The target is thioredoxin from Pseudomonadota, and the binder is an antibody Fv with a heavy chain (HC) and a light chain (LC), each numbered sequentially from its own first residue.

Target sequence: MADTSVPDFFQRFPMERVTTGELDAELARDDDRIVILFLWGRDCPNCDIAKRQILLTPERFAWPEVRWLHDNVYDDPKMATRFGLHGIPALFVFHRGKKLGRITSWPGADAFVDAVNRQIAATGATA

Starting binder, HC then LC: VH: EVQLVESGGGLMRPGGSLKLSCAASGFNFAVFVMSWVRQTPEKRLEWVAYIMALGSKAYYADTEKGRFTISRDNAKNTLYLQLSSLKIEDTAMYYCVRSNDPKFVKAYWGQGTSVTVSS VL: DIKMTQSPSSMYASLGERVTFTCKASQDVKDDLSWFQQRPGKSPKTLIYRASRLHDGVPSRFSGSGSGQDYSLTISSLEYEDMGVYFCLQSKKVPYTFGGGTKLELK

Every structure and every effect described here was computed; no laboratory binding measurement stands behind any of it.

## Trial 1: HC A30L/F32Y/L54I

The first parent was the starting design. HC Ala30 and HC Phe32 sit in CDR-H1, HC Leu54 in CDR-H2. Ala30 and Leu54 both rested on the target's Glu59, while Phe32 lay against the target's Arg12, Phe13 and Pro14.

The modelled interaction stayed about as strong, so the parent was kept. Leu30 still touched Glu59, and Ile54 reached Ala62 as well. Tyr32 hydrogen-bonded to the backbone of the target's Gln11 but kept only Pro14 from the old packing, and the neighbouring HC Val31 lost Glu59. A likely reading is that the gains and losses roughly cancelled.

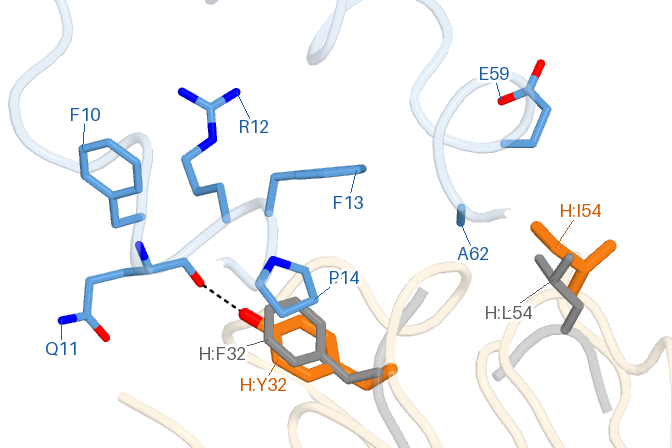
HC F32Y and L54I (old side chains gray, new ones orange) with target residues Phe10, Gln11, Arg12, Phe13, Pro14, Glu59 and Ala62 in blue. Throughout, dashed lines are the polar contacts of just the one model drawn; the discussion ignores those that don't recur across predictions.

## Trial 2: LC K92R

LC Lys92, in CDR-L3, had no lasting contact with the target. The edit swapped one positively charged side chain for another, longer one.

The modelled interaction got stronger, and K92R was carried into the new parent. Arg92 formed a salt bridge with the target's Asp30, a pairing of opposite charges that may have contributed. The contacts do not settle the matter, because several on the heavy chain were lost at the same time, including the hydrogen bond from HC Asn28 to the backbone of target Arg12.

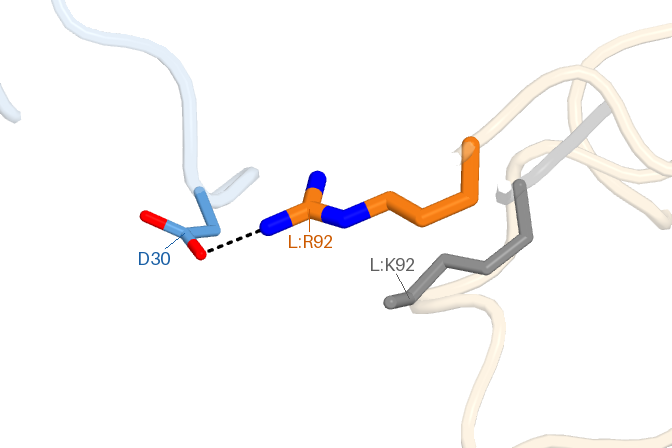
LC K92R with target residue Asp30.

## Trial 3: HC V105H

HC Val105, in CDR-H3, packed against the target's Glu16. The edit replaced a small, apolar side chain with a larger, aromatic one that can also carry charge.

The modelled interaction got much weaker, and the parent kept Val105. His105 made only slight contact with the target's Glu16 and Arg29. LC Tyr49 picked up a hydrogen bond and packing to Glu16, which evidently did not make up for the change. The bulk of the His ring may have suited this spot poorly.

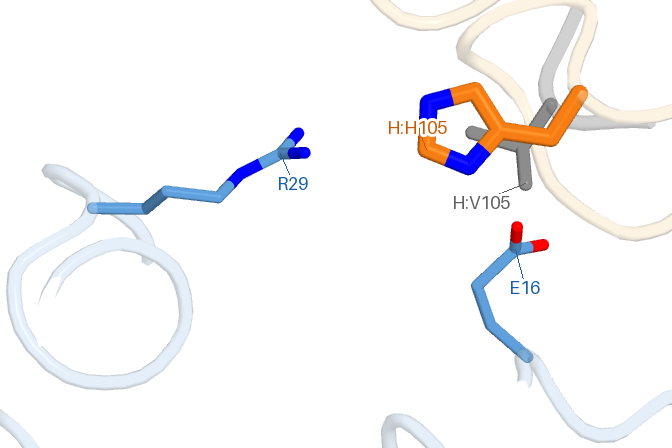
HC V105H with target residues Glu16 and Arg29.

## Trial 4: HC A53Q

HC Ala53 is in CDR-H2. Its short side chain had no steady partner on the target.

This edit made the modelled interaction stronger, and Gln53 joined the parent. The longer, polar side chain hydrogen-bonded to the backbone of the target's Ala62 and packed on the same residue. Nearby, HC Ala30 and HC Val31 regained their packing on the target's Glu59. The likely reason is reach: Gln is long enough, and polar enough, to use a backbone that Ala left alone.

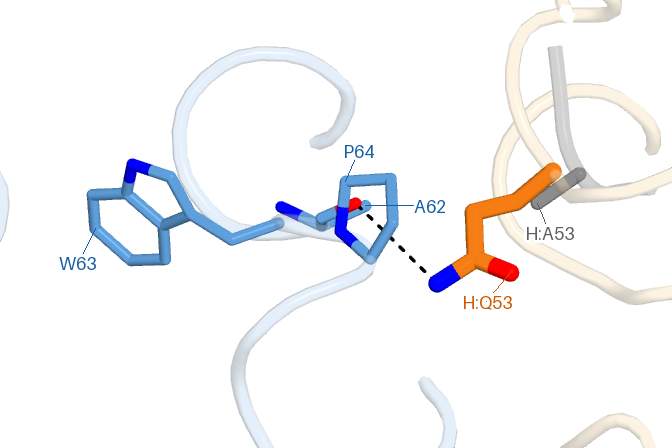
HC A53Q with target residues Ala62, Trp63 and Pro64.

## Trial 5: HC N100L with LC Y49N

HC Asn100, in CDR-H3, packed on the target's Pro14 and hydrogen-bonded to its Glu16. LC Tyr49, a framework residue, also hydrogen-bonded to Glu16.

The modelled interaction got much weaker, and neither edit was kept. Leu100 still packed on Pro14 but, being apolar, could not replace the side-chain hydrogen bond. Asn49 had no steady contact at all. Two hydrogen bonds to Glu16 had therefore gone, a plausible cause of the loss, but the trial cannot say which edit mattered more. HC Val31 also lost its packing on Pro14 and Glu59.

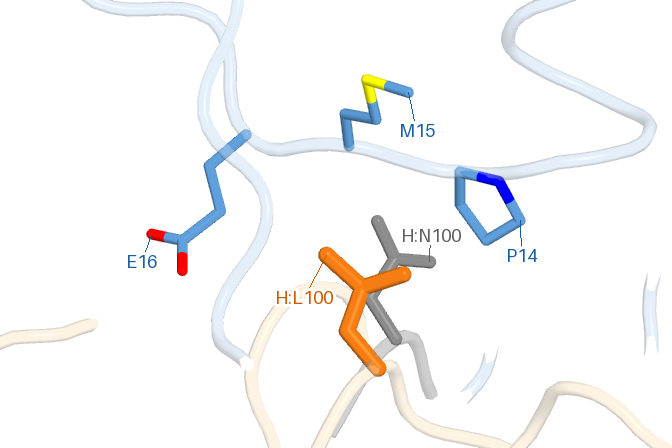
HC N100L with target residues Pro14, Met15 and Glu16.

## Trial 6: LC R53H

LC Arg53, in CDR-L2, was among the busiest residues in the parent. It formed salt bridges with the target's Glu22 and Glu26 and a hydrogen bond to the backbone of the target's Arg17.

With His there, the modelled interaction became much weaker, and Arg53 stayed. The model gave no trustworthy placement for the variant, so its new contacts cannot be described. His is shorter than Arg and usually only partly charged near neutral pH, which probably makes it a poor substitute beside two acids.

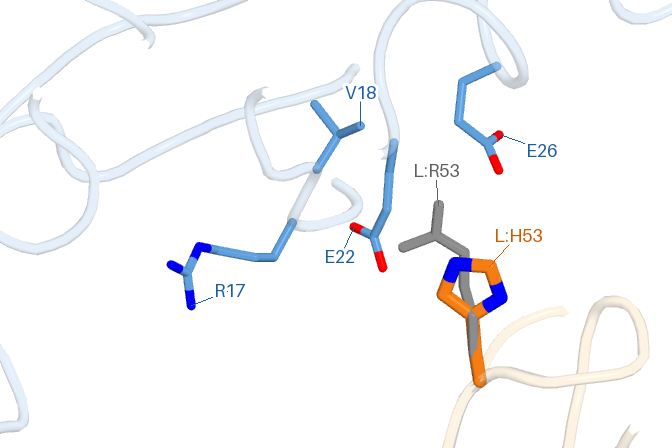
LC R53H, laid onto the earlier design's pose, with target residues Arg17, Val18, Glu22 and Glu26.

## Trial 7: HC D101I

HC Asp101, in CDR-H3, formed a salt bridge with the target's Arg33. The edit put an apolar side chain in place of an acid.

The modelled interaction got much weaker, so the parent retained Asp101. Again the predicted pose was too uncertain to read contacts from. Ile carries no charge and cannot pair with Arg33, which is the simplest explanation on offer.

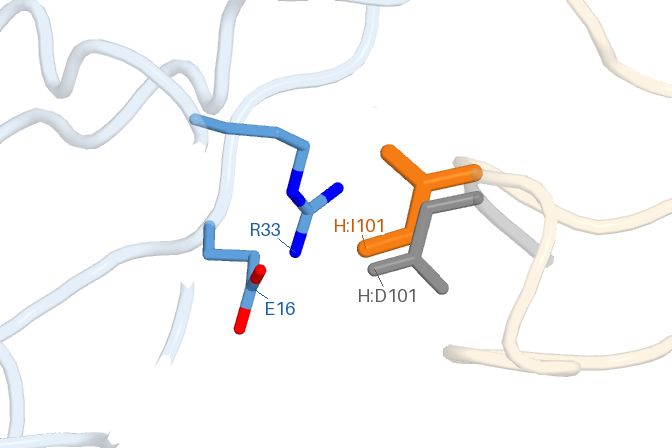
HC D101I with target residues Glu16 and Arg33.

## Trial 8: HC V31L with LC K30L

HC Val31, in CDR-H1, packed on the target's Pro14, Pro58, Glu59 and Ala62. LC Lys30, in CDR-L1, formed a salt bridge with the target's Asp30, and its backbone hydrogen-bonded to the target's Arg29.

Together these edits left the modelled interaction much weaker, and both were dropped. No reliable pose emerged. Leu30 on the light chain cannot form the salt bridge, and Leu31 on the heavy chain is larger than Val; either change could have contributed, and nothing here separates them.

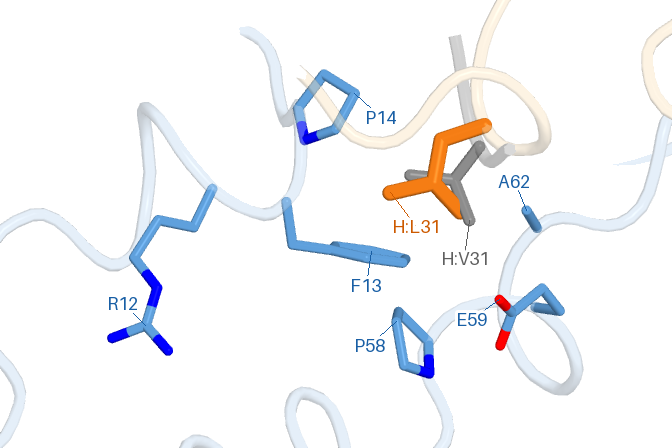
HC V31L with target residues Arg12, Phe13, Pro14, Pro58, Glu59 and Ala62.

## Trial 9: HC N28F/K103R with LC D32E

HC Asn28, in CDR-H1, only grazed the target's Arg12 and Pro58. HC Lys103, in CDR-H3, had no steady contact, and LC Asp32, in CDR-L1, held a salt bridge with the target's Arg29.

The modelled interaction got stronger, and all three edits entered the parent. Phe28 packed on Arg12, Leu55 and Pro58 of the target, with a backbone-to-backbone hydrogen bond to Arg12. Glu32 preserved the salt bridge with Arg29. Arg103 came near that same Arg29, a pairing of like charges that would not be expected to help. The apolar packing of Phe28 is a reasonable candidate for the gain, but the edits were not tested apart.

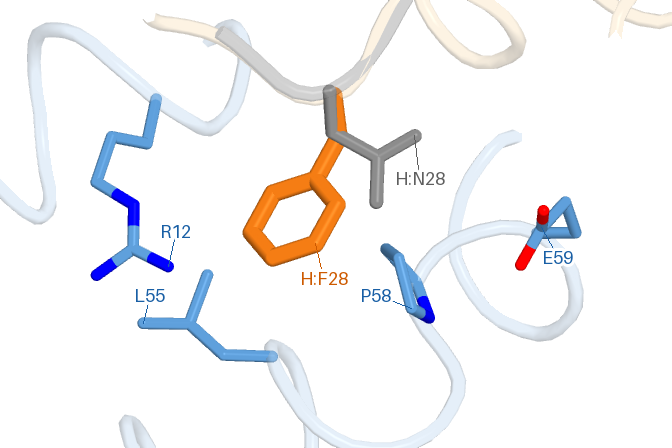
HC N28F with target residues Arg12, Leu55, Pro58 and Glu59.

## Trial 10: HC F28Y

HC Phe28 now packed on the target's Arg12, Leu55 and Pro58. The edit kept the aromatic ring and added a hydroxyl.

The modelled interaction was essentially unchanged, and Phe28 remained in the parent. Tyr28 kept all the packing and the backbone hydrogen bond, and its side chain added a hydrogen bond to Arg12. That extra bond seems to have brought little net benefit, perhaps because a polar group gives up contact with water to make it.

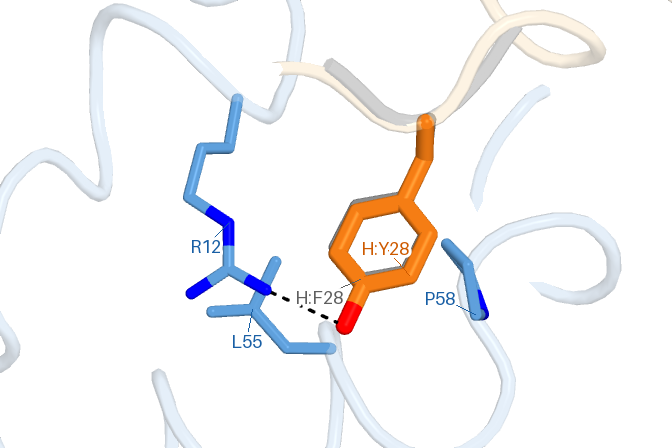
HC F28Y with target residues Arg12, Leu55 and Pro58.

## Trial 11: HC F28L/V105T

HC Phe28 had the contacts just described, and HC Val105 packed on the target's Glu16. Here one apolar side chain became smaller, and another became a similarly sized polar one.

The modelled interaction got stronger, and both edits were carried forward. Yet Leu28 kept only Arg12 and Pro58, losing Leu55 and the backbone hydrogen bond, and Thr105 scarcely met Glu16. On the light chain, Arg53 gained a salt bridge with Glu16, and both Arg53 and Tyr49 packed on it. Those gains may account for the improvement, but the direct contacts of the two edited residues do not explain it.

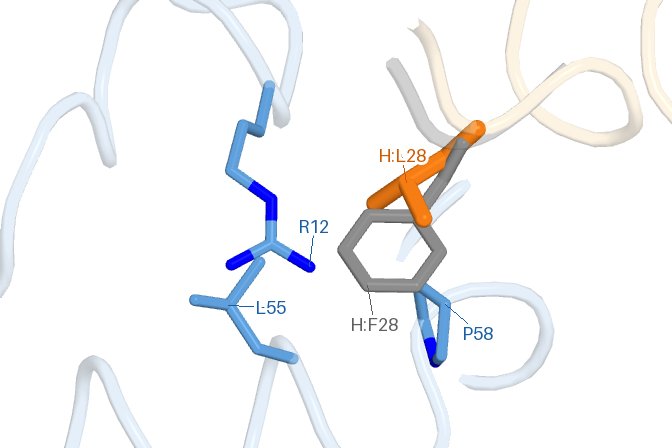
HC F28L with target residues Arg12, Leu55 and Pro58.

## Trial 12: LC R92N/V94L

LC Arg92 formed a salt bridge with the target's Asp30, hydrogen-bonded to its backbone and packed on it. LC Val94, also in CDR-L3, had no steady contact.

The modelled interaction held about level, and the parent was left as it was. Neither Asn92 nor Leu94 touched the target steadily. Elsewhere, HC Asp101 gained a salt bridge with the target's Arg29, and HC Gln53 a hydrogen bond to the backbone of Trp63. Such gains may have offset the loss at Asp30, which suggests that this salt bridge was not indispensable.

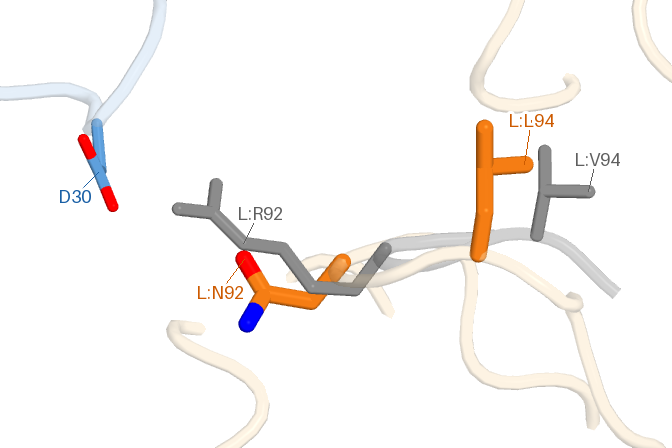
LC R92N and V94L with target residue Asp30.

## Trial 13: LC R53I

LC Arg53 now made salt bridges with three target acids, Glu16, Glu22 and Glu26, besides its hydrogen bond to the backbone of Arg17. The edit kept some bulk but removed the charge.

The modelled interaction got weaker, and Arg53 was retained. Ile53 found no steady contact, and HC Gln53 lost its hydrogen bond to the backbone of Ala62. An apolar side chain cannot pair with the acids, the likely root of the loss.

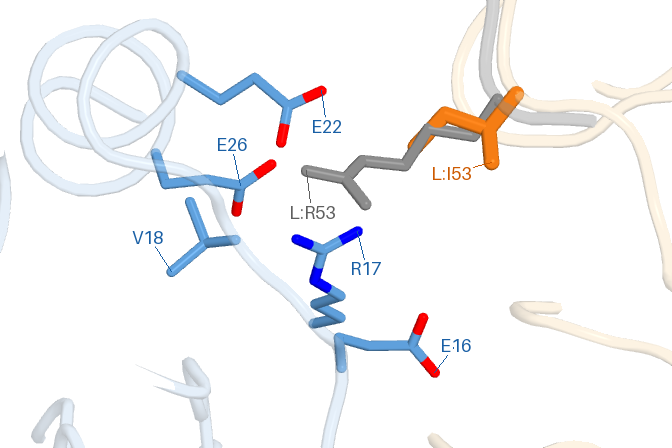
LC R53I with target residues Glu16, Arg17, Val18, Glu22 and Glu26.

## Trial 14: LC R53A

The same LC Arg53, with the same contacts, was cut back to Ala, removing both charge and length.

The modelled interaction got much weaker, and the parent stood. Ala53 made no steady contact. LC Arg50 gained a salt bridge with the target's Glu16, but one new pairing apparently could not stand in for what Arg53 had supplied.

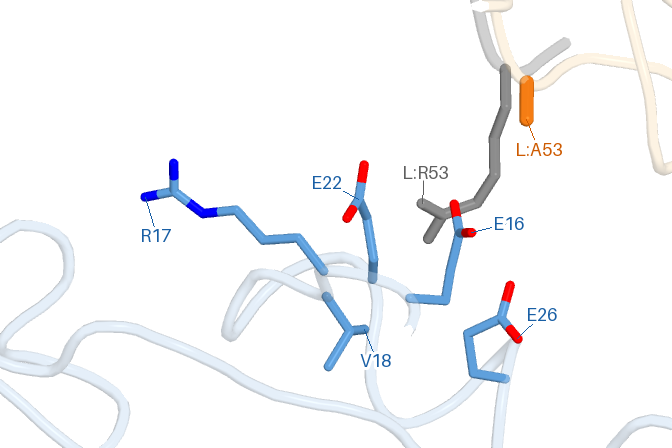
LC R53A with target residues Glu16, Arg17, Val18, Glu22 and Glu26.

## Trial 15: HC Q53N/R98H/R103H

HC Gln53 hydrogen-bonded to the backbone of the target's Ala62 and packed on Ala62 and Pro64. In CDR-H3, HC Arg98 had no steady contact, while HC Arg103 formed a salt bridge with the target's Asp31 despite lying near Arg29 and Arg33.

The modelled interaction got much weaker, and none of the three was adopted. Asn53 kept the hydrogen bond but lost the packing, as a shorter side chain might. His103 lost the salt bridge and only brushed Arg33. LC Tyr49 also let go of Glu16. The blame cannot be divided among the edits.

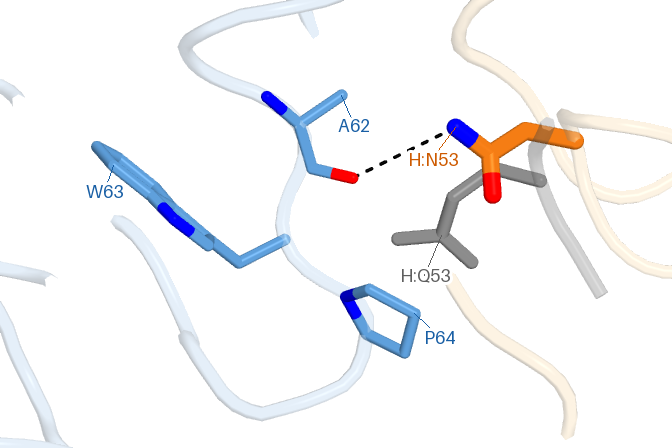
HC Q53N with target residues Ala62, Trp63 and Pro64.

## The design that came through

The overall best was the parent set in trial 11. It differs from the start by HC N28L/A53Q/K103R/V105T and LC D32E/K92R, and its modelled interaction is much stronger than the starting design's.

Final binder, HC then LC: VH: EVQLVESGGGLMRPGGSLKLSCAASGFLFAVFVMSWVRQTPEKRLEWVAYIMQLGSKAYYADTEKGRFTISRDNAKNTLYLQLSSLKIEDTAMYYCVRSNDPRFTKAYWGQGTSVTVSS VL: DIKMTQSPSSMYASLGERVTFTCKASQDVKDELSWFQQRPGKSPKTLIYRASRLHDGVPSRFSGSGSGQDYSLTISSLEYEDMGVYFCLQSRKVPYTFGGGTKLELK

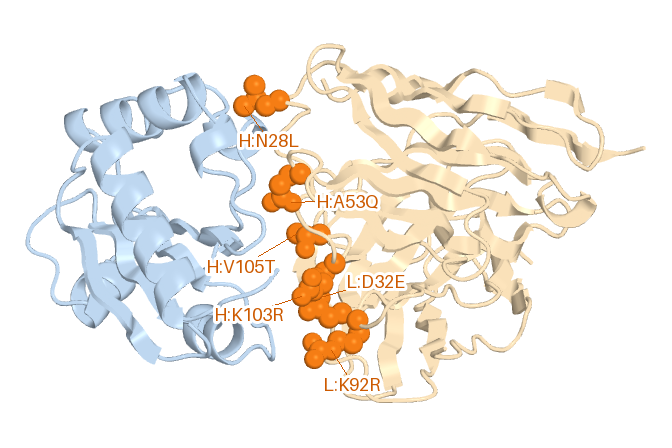
The whole final complex, target pale blue and binder pale orange, with the side chains that differ from the start as orange spheres.

## What this target wants from a binder

The predictions favor matching the target's charges. The clearest case is LC position 53, which faces Glu16, Glu22 and Glu26: Arg was preferred over His, Ile and Ala, each tried alone. At HC position 101, near Arg33, they favor an acid over Ile.

Around Arg12 and Pro58, they favor an apolar side chain at HC position 28. Phe and Tyr fared alike; Leu did well, though it arrived together with V105T. At HC position 53, Gln was preferred over Ala, with the backbone of Ala62 as its partner; Asn is doubtful, having been tested only in company.

At HC position 105, beside Glu16, the predictions favor avoiding His; Val and Thr were both accepted. At LC position 92, Arg improved on Lys, but Asn did about as well when paired with V94L, so charge there looks useful rather than essential.

Other positions call for caution, since their edits were tested only in groups. Keeping HC Asn100 with LC Tyr49, and HC Val31 with LC Lys30, is the safer course the predictions suggest. HC Arg103 and LC Glu32 belong to the best design, but their separate contributions remain unknown.